# Design review: an antibody Fv against a Patescibacteria thymidylate kinase

The target, thymidylate kinase from the Patescibacteria group: MKKGVLISFEGGEGSGKTVQIKRLRDRLTKAGKDVVVVREPGGTVISEQIREVLLSPKNIGMAYTTEVLLFQAARAQIFREIVLPSLAAGKVVLMDRSRDSSTVYQGMVRGFGVDLIEGLNELSTKKTYPDLTFLLDVPVETGLERRNHTSKMDRLDMEAREFHEQVRRGYLTLARKNDHHRWVIINSQQSIDAISERIRDEVRARKIV

The starting Fv: VH: EVQLVESGGGLIQPGGSLRLSCAASGFTINRNTMSWVRQAPGKGLEWVSVIIVDEYTKYADSVKGRFTISRDNSKNTLYLQMSSLRAEDTAVYYCARIVFLADLYWGQGTMVTVSS VL: DIQMTQSPFTLSASVGDRVTITCRASQSISGALNWYQQKPGKAPKLLIYAADDLASGVPSRFSGSESGTDFTLTISSLQPEDFATYYCQQSYSQPQTFGQGTKVEIK

Modelled complex:
């Protein structure tokens, strides 16, 4: 039975994930692939409601355990409703953030411990890993400037600059270990076209679509 | 710049109590995992206690029931309340911000001596 | 708790020597391993994080490596300021436990 392909995009705030996901989707669609694009948290009716709770600046007093569990709840829903069925149908699934965001933000930076958060990720995703993960890496100052000029800041954007520095370093640590050979580090200070070409070349080289 | 400054150490008799303080600057302790680590004279580093986000706490077996880690977010200060002190608790006590990444910072330590 | 077994306890070396210190974790820790240097009367100083990443300002003669649950700190050419005690620490789960330490002494 032919299995679908799961590709995730990770990075700190303002790293350009959304633009690159749209460009890859368009390329794959032109090549005749059946492509599903989703984001975490969100992507289903239930998960979008959870996203509103998670990211609202009104919820600045959210307990960190609540944050952990809400991210995992949104993930559990989108995996069962969309991601897993799409993979079983042979589709290409592009994810704007997934399991690795929780490992970095909560496991590493909030200090819950990597082992705890990976256990929750195993439950929420039914032990499903991306076949390929792109880390779009950009200096924190540049990423926050991009967010301030393009969109409303959310609850996580409002965290101290030091928090975001630790997030970036956490992602680089995961990507440099490159477990299962699934990580690709992309320098997001390049042009949009240069980044898109690198992503296309990596997808082609791995022969997974 | 991140700084951690421990205080409250001193000489105390067995069975006594002390409270150690760790004043933090350059970051906010309320959203960080904080730890106490000790080092007996001529010995290695020993983890003592950690306070994780949402005030979940853990203790080394050697200090459970006798030591309490806490923090006062309004003063940006971490505490270690020590009671029923024993000779083997004699050590330099370090306060540390515990993160996975390289921005881990240690204070200079405060000496606790437990002796008759 | 995850136990960290460090060896040797003491190592005698001369300036210019290649020095190797090992640390074994009691379980997989996914490379979440730090190395610290401590000089007498001073707090520990971070050298290596994530098994093989150099901390800011640390000389390139220091390096770390991993194989399974075995971790190694290497000093490629020992300098006079490197005579100190070295500790490994796992950062995978709480509590973040330490190895016993390795004292590097002048031969």
């Amino acid at each position: 039975m032919k299995k679908g392909v799961l590709i995730s995009f990770e990075g700190g705030e303002g790293s350009g994930k959304t633009v690159q996901i749209k460009r890859l989707r368009d390329r794959l669609t032109k090549a005749g692939k059946d492509v599903v694009v989703v984001r975490e948290p969100g992507g289903t009716v239930i998960s979008e409601q959870i996203r509103e709770v998670l990211l609202s600046p009104k919820n600045i007093g959210m307990a960190y355990t609540t944050e952990v569990l809400l991210f995992q709840a949104a993930r559990a829903q989108i995996f069962r409703e969309i991601v897993l069925p799409s993979l079983a149908a042979g589709k290409v699934v592009l994810m704007d953030r997934s399991r690795d965001s929780s490992t970095v933000y909560q496991g590493m930076v909030r200090g819950f411990g990597v082992d705890l958060i990976e256990g929750l990720n195993e439950l929420s995703t039914k032990k499903t890993y991306p076949d390929l993960t792109f880390l779009l890496d950009v200096p924190v100052e540049t990423g926050l400037e991009r967010r301030n000029h393009t969109s409303k800041m959310d609850r996580l954007d409002m965290e101290a600059r030091e928090f975001h520095e630790q997030v970036r370093r956490g992602y680089l640590t995961l990507a440099r270990k490159n477990d299962h050979h699934r990580w690709v580090i992309i320098n997001s200070q390049q042009s949009i076209d240069a980044i898109s070409e690198r992503i296309r070349d990596e997808v082609r080289a791995r022969k997974i679509v | 710049e991140v700084q951690l400054v421990e205080s409250g150490g001193g000489l105390i008799q067995p069975g006594g109590s002390l409270r150690l303080s760790c004043a933090a600057s350059g970051f906010t302790i309320n959203r960080n995992t904080m730890s106490w680590v000790r080092q007996a004279p001529g010995k290695g580093l020993e983890w003592v206690s950690v306070i994780i986000v949402d005030e979940y706490t853990k203790y080394a077996d050697s200090v459970k029931g006798r030591f309490t880690i806490s923090r006062d977010n309004s003063k940006n200060t971490l505490y270690l309340q020590m009671s029923s002190l024993r000779a083997e608790d004699t050590a330099v006590y370090y306060c540390a911000r515990i993160v996975f990444l390289a921005d881990l910072y240690w204070g200079q330590g405060t000496m606790v001596t437990v002796s008759s | 708790d995850i136990q960290m077994t460090q060896s040797p306890f003491t190592l005698s070396a001369s300036v210019g020597d290649r020095v190797t210190i090992t640390c074994r974790a009691s379980q997989s820790i996914s490379g979440a391993l730090n190395w610290y240097q401590q000089k007498p009367g001073k707090a520990p100083k971070l050298l290596i994080y994530a098994a093989d990443d150099l901390a800011s300002g640390v000389p390139s003669r220091f390096s770390g490596s991993e194989s399974g649950t075995d971790f190694t700190l290497t000093i490629s050419s020992l300098q006079p300021e490197d005579f100190a005690t070295y500790y490994c620490q796992q950062s995978y789960s709480q509590p973040q436990t330490f190895g016993q330490g390795t004292k590097v002494e002048i031969k």

Binder residues carry HC (heavy chain) or LC (light chain), numbered sequentially along each chain; unprefixed residues are the target's. All structures and effects on binding are computational predictions, with nothing measured.

The site has three parts. HC CDR1 and CDR2 meet A63, Y64 and T65. A central stretch from M108 to D115 includes the G111, F112, G113 loop. Beside it, a helical face presents E162, Q166, R169, T173, R176 and K177 to HC CDR3 and the light chain. Each design mutates the incumbent, the best design so far.

## 1. HC R97->G, LC Y92->R, LC S93->A

HC R97 forms a salt bridge with E162. LC Y92 lies against V114 and D115, with a backbone hydrogen bond to V114, and LC S93 touches D115.

The combination is expected to reduce affinity, and the starting Fv stays. No reliable pose emerges. Removing a charge pair and an aromatic contact together could explain this, though the costs cannot be separated.

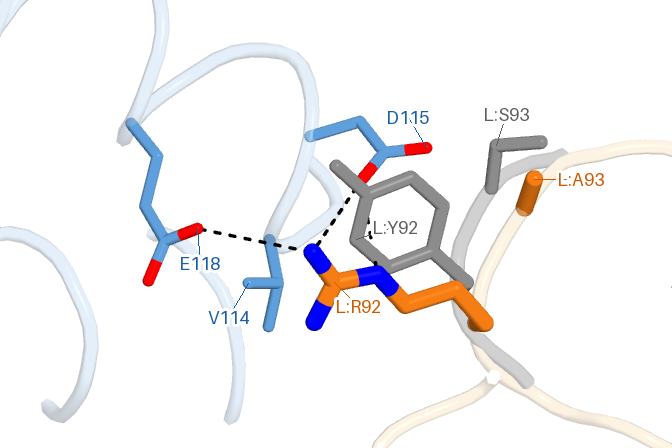
LC Y92->R and LC S93->A near V114, D115 and E118, with old side chains gray, new ones orange and target residues blue. Throughout, dashed lines are the polar contacts of just the one model drawn; the discussion ignores those that don't recur across predictions.

## 2. HC R31->F, HC T33->N, LC S93->T

HC R31 rests on Y64 and hydrogen bonds to it and to the I60 backbone. HC T33 bonds to the R110 backbone, while LC S93 contacts D115.

These mutations are predicted to be deleterious and are dropped. The binder's placement becomes uncertain. Phenylalanine cannot supply arginine's hydrogen bonds, but either other change may contribute.

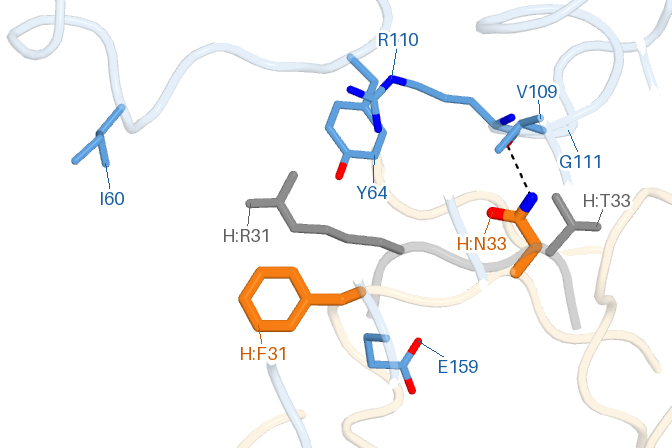
HC T33->N and HC R31->F with I60, Y64, R110 and neighboring target residues.

## 3. HC D103->Y, LC G31->E

HC D103 pairs with R169 but also sits near the like-charged E162. LC G31 grazes K177.

The modelled interaction gets weaker, so the incumbent stands. There is no dependable pose to inspect. Losing the R169 salt bridge may outweigh any relief of repulsion, or glutamate may fit poorly in glycine's place.

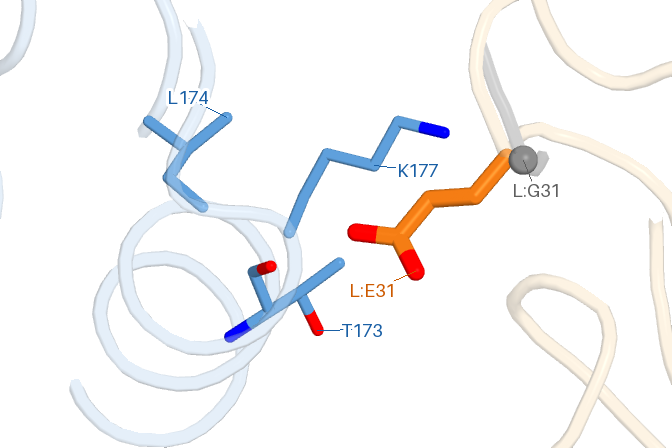
LC G31->E beside T173, L174 and K177.

## 4. HC L101->Y, LC Q94->Y

HC L101 lies against Q166 and R169, and LC Q94 only brushes G111.

The pair is expected to enhance affinity and becomes the incumbent. HC Y101 packs against M108, G111 and G113, while LC Y94 hydrogen bonds to the G111 backbone. HC I52 gains contact with G111, although LC Y92 loses its bond to V114. Glycines leave the backbone exposed, which plausibly suits flat rings and a hydroxyl donor. Neither tyrosine can be credited alone.

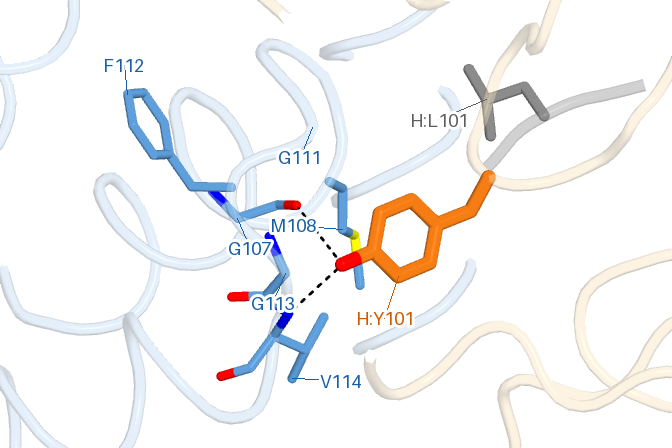
HC L101->Y near M108, G111 and G113, with the old binder laid onto the new pose.

## 5. LC S93->G, LC Y94->K

LC S93 sits against D115, and LC Y94 bonds to the G111 backbone.

This is expected to hurt, leaving design 4 in place. LC G93 hardly reaches D115, and LC K94 only skims the glycine loop. LC Y92 regains its V114 bond, but HC I52 loses contact with G111. A looser fit around the loop is the likely cost.

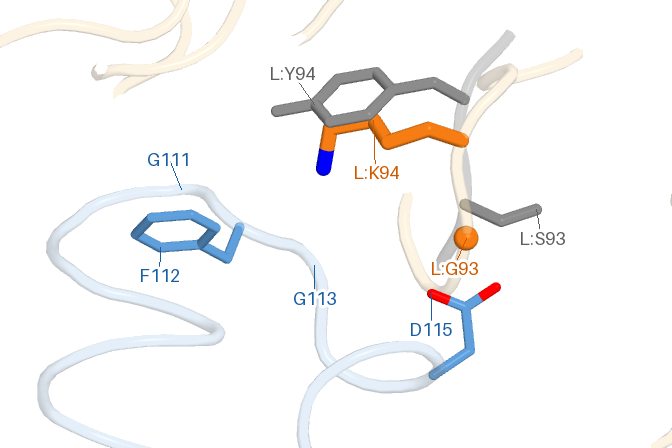
LC Y94->K and LC S93->G alongside G111, F112, G113 and D115.

## 6. HC I52->T, HC D54->G, HC Y101->R

HC I52 covers G111 and F112. HC D54 touches A63 and Y64 and hydrogen bonds to the Y64 and T65 backbone and the T65 side chain. HC Y101 meets M108 and the loop glycines.

Predicted affinity falls sharply, and the design is discarded. No convincing pose remains, probably because nonpolar packing and a hydrogen bond network are disturbed together.

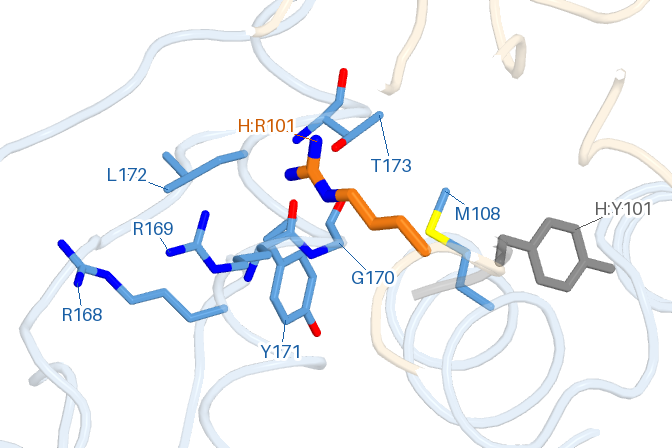
HC Y101->R near M108, R169 and T173, with the variant laid onto the earlier design's pose.

## 7. HC I52->L

This mutation swaps the isoleucine lying against G111 and F112 for its isomer.

It is predicted to be strongly deleterious, and design 4 remains. The complex has no trustworthy pose. Since size and hydrophobicity hardly change, shape is the likely cause: isoleucine branches nearer the backbone, which may fit this spot or support the CDR's conformation.

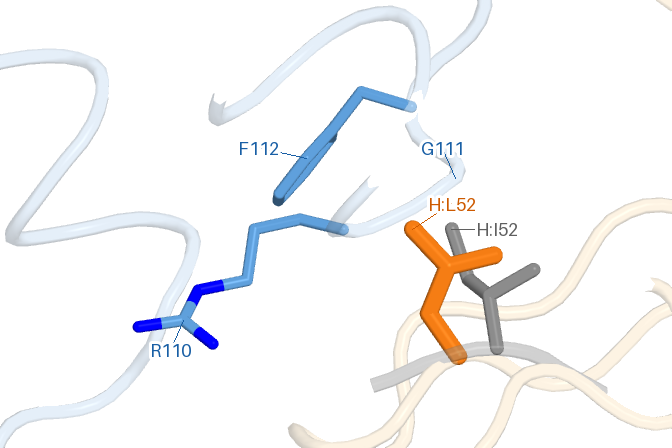
HC I52->L next to R110, G111 and F112.

## 8. HC D54->Y, LC S30->L

HC D54 holds the hydrogen bonds to Y64 and T65, whereas LC S30 makes marginal contact with K177.

The modelled interaction gets much weaker, and neither mutation is kept. The binder finds no settled position. A compact carboxylate suits exposed backbone amides, and tyrosine probably cannot replace it, though the leucine may share the blame.

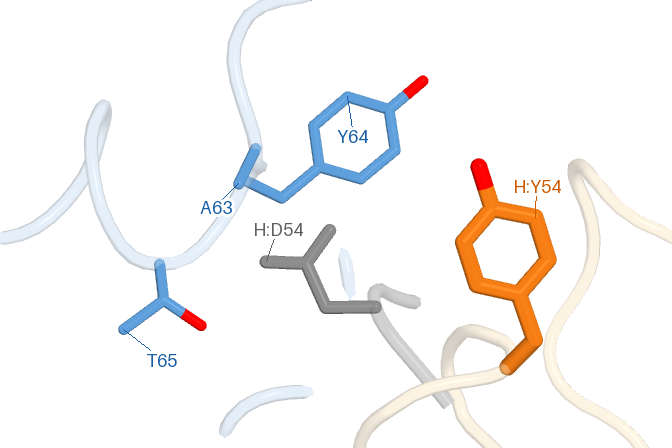
HC D54->Y by A63, Y64 and T65, with the variant laid onto the earlier design's pose.

## 9. HC V99->F

HC V99, in CDR3, rests against Q166.

The substitution is expected to help and gives a new incumbent. HC F99 keeps the Q166 contact, and elsewhere HC T28 gains a hydrogen bond to E159. The larger ring may cover the helical face better and slightly reseat the heavy chain.

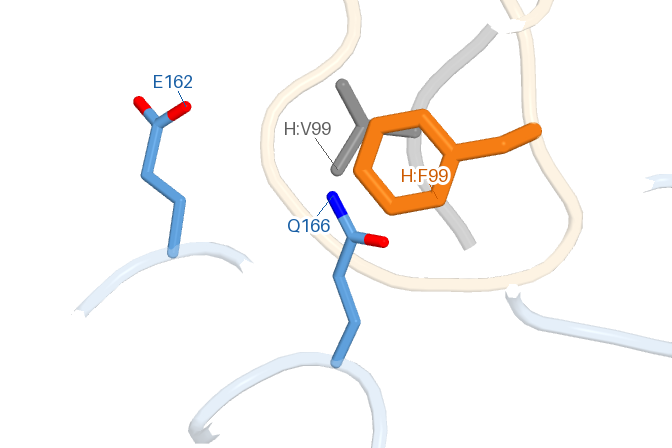
HC V99->F with E162 and Q166.

## 10. HC I52->Q, HC Y101->E, LC A50->N

HC I52 contacts G111 and F112, HC Y101 now leans on M108, and LC A50 lightly touches T173.

A large loss of affinity is predicted, so design 9 stays. The pose is unresolved. Polar and charged groups probably make poor partners for F112 and M108, and the leucine result already suggests that HC I52 is hard to replace.

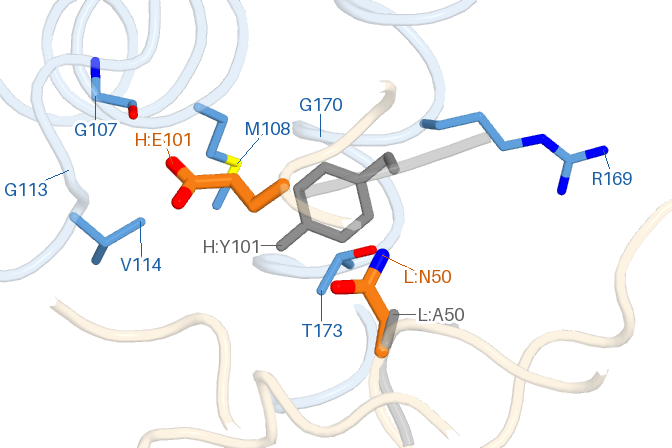
HC Y101->E and LC A50->N near M108, R169 and T173, with the variant laid onto the earlier design's pose.

## 11. HC R31->P, HC I98->R, HC F100->L

HC R31 hydrogen bonds to Y64, HC I98 has no consistent target contact, and HC F100 packs against M108.

Together they are predicted to be beneficial, and all carry forward. HC L100 reaches M108, Q166, R169 and G170 and makes a backbone hydrogen bond to Q166. HC P31 rests on Y64, and HC R98 still has no steady partner. LC Y92 gains a backbone bond to D115, while HC T28 loses E159. Leucine may nestle against the helix better than a rigid ring, but its contribution is not isolated.

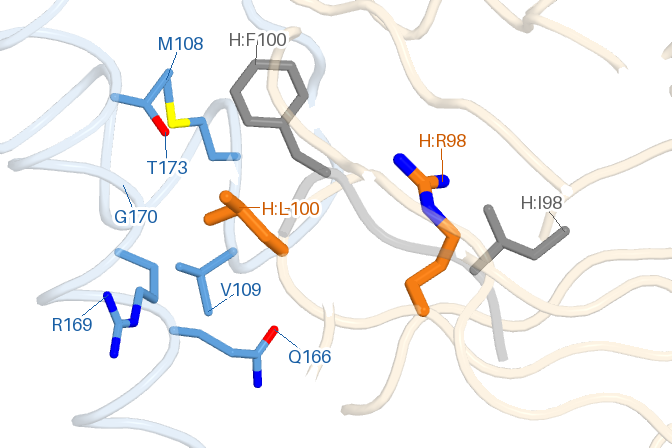
HC F100->L and HC I98->R, shown with M108, Q166, R169 and G170.

## 12. LC G31->Q, LC S93->H

LC G31 is just within reach of K177, and LC S93 packs against D115.

The changes are expected to reduce affinity, so design 11 holds. LC H93 hydrogen bonds to D115, and HC Y56 gains contacts with T65 and F112, but LC Q31 only skims the helix. Packing is lost between HC F99 and R169, HC Y101 and V114, and LC A50 and T173. The added bulk may shift the Fv, trading central packing for peripheral bonds.

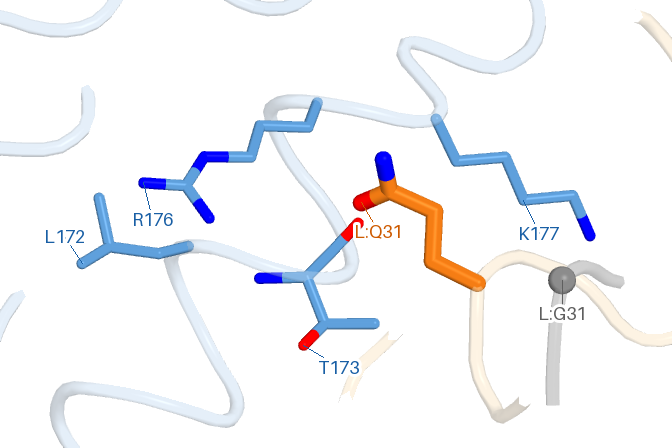
LC G31->Q facing L172, T173, R176 and K177.

## 13. HC P31->R, HC A102->E, LC A32->F

HC P31 lies on Y64. Neither HC A102 nor LC A32 touches the target consistently.

The modelled interaction gets stronger, and this becomes the incumbent. The restored HC R31 bonds to Y64 again, HC E102 forms a salt bridge with R169, and LC F32 spans M108, V114, T173 and K177. HC T28 recovers E159, and the backbone bond to Q166 passes from HC L100 to HC F99. HC L100 trades G170 for V109, while HC Y101 leaves V114. Filling unused space with complementary side chains probably helps, though the credit cannot be divided.

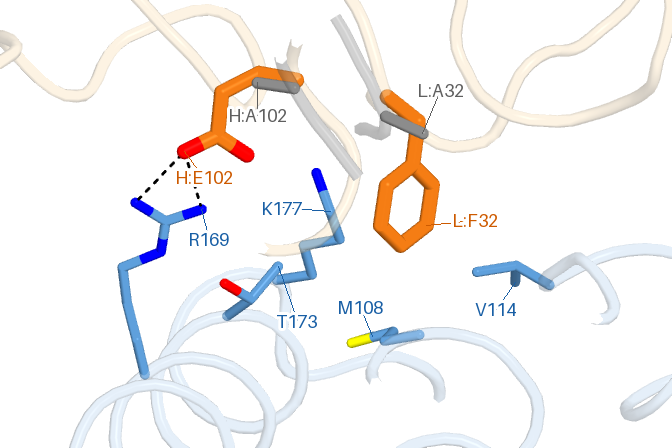
LC A32->F and HC A102->E among M108, V114, R169, T173 and K177.

## 14. HC I52->W, LC F32->L, LC Y92->N

HC I52 sits on G111 and F112, and LC F32 bridges the central stretch and the helix. LC Y92 covers V114 and D115, with a backbone bond to D115.

This is expected to hurt badly and is not adopted. No credible pose is found. Tryptophan may crowd the loop, while the smaller light chain residues give up aromatic surface.

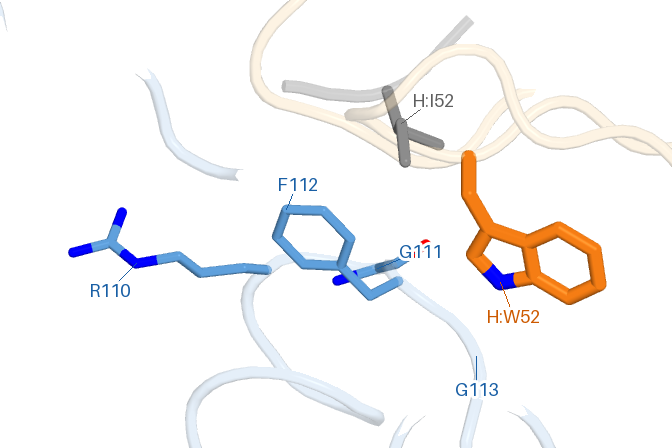
HC I52->W against R110, G111, F112 and G113.

## The resulting design and what the target wants

The best overall is design 13: VH: EVQLVESGGGLIQPGGSLRLSCAASGFTINRNTMSWVRQAPGKGLEWVSVIIVDEYTKYADSVKGRFTISRDNSKNTLYLQMSSLRAEDTAVYYCARRFLYEDLYWGQGTMVTVSS VL: DIQMTQSPFTLSASVGDRVTITCRASQSISGFLNWYQQKPGKAPKLLIYAADDLASGVPSRFSGSESGTDFTLTISSLQPEDFATYYCQQSYSYPQTFGQGTKVEIK

It carries HC I98->R, V99->F, F100->L, L101->Y and A102->E, plus LC A32->F and Q94->Y. Its interface is confidently modelled, and its predicted binding is far better than the starting Fv's.

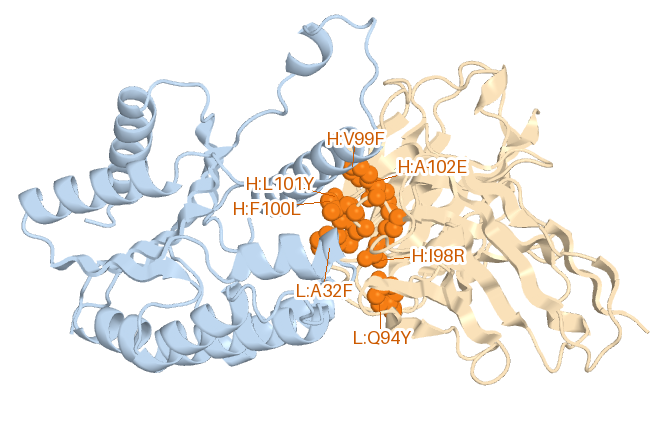
The whole final complex, with the target pale blue, the binder pale orange and side chains that differ from the start as orange spheres.

The predictions favor nonpolar and aromatic coverage of the center: HC L100, HC Y101 and LC F32 around M108, LC Y92 on V114, and LC Y94 bonding to the G111 backbone. HC F99 adds a ring against Q166. Around this core they favor matched polar partners: HC D54 at Y64 and T65, HC R31 at Y64, HC R97 at E162, HC E102 at R169 and LC D53 at R176.

Above all, they favor keeping HC I52 against G111 and F112, where even leucine alone is predicted to be very costly. Other cautions come from combined mutations and are less certain: avoid replacing HC D54 or LC S93, putting a charge at HC Y101 or LC Y94, and enlarging LC G31.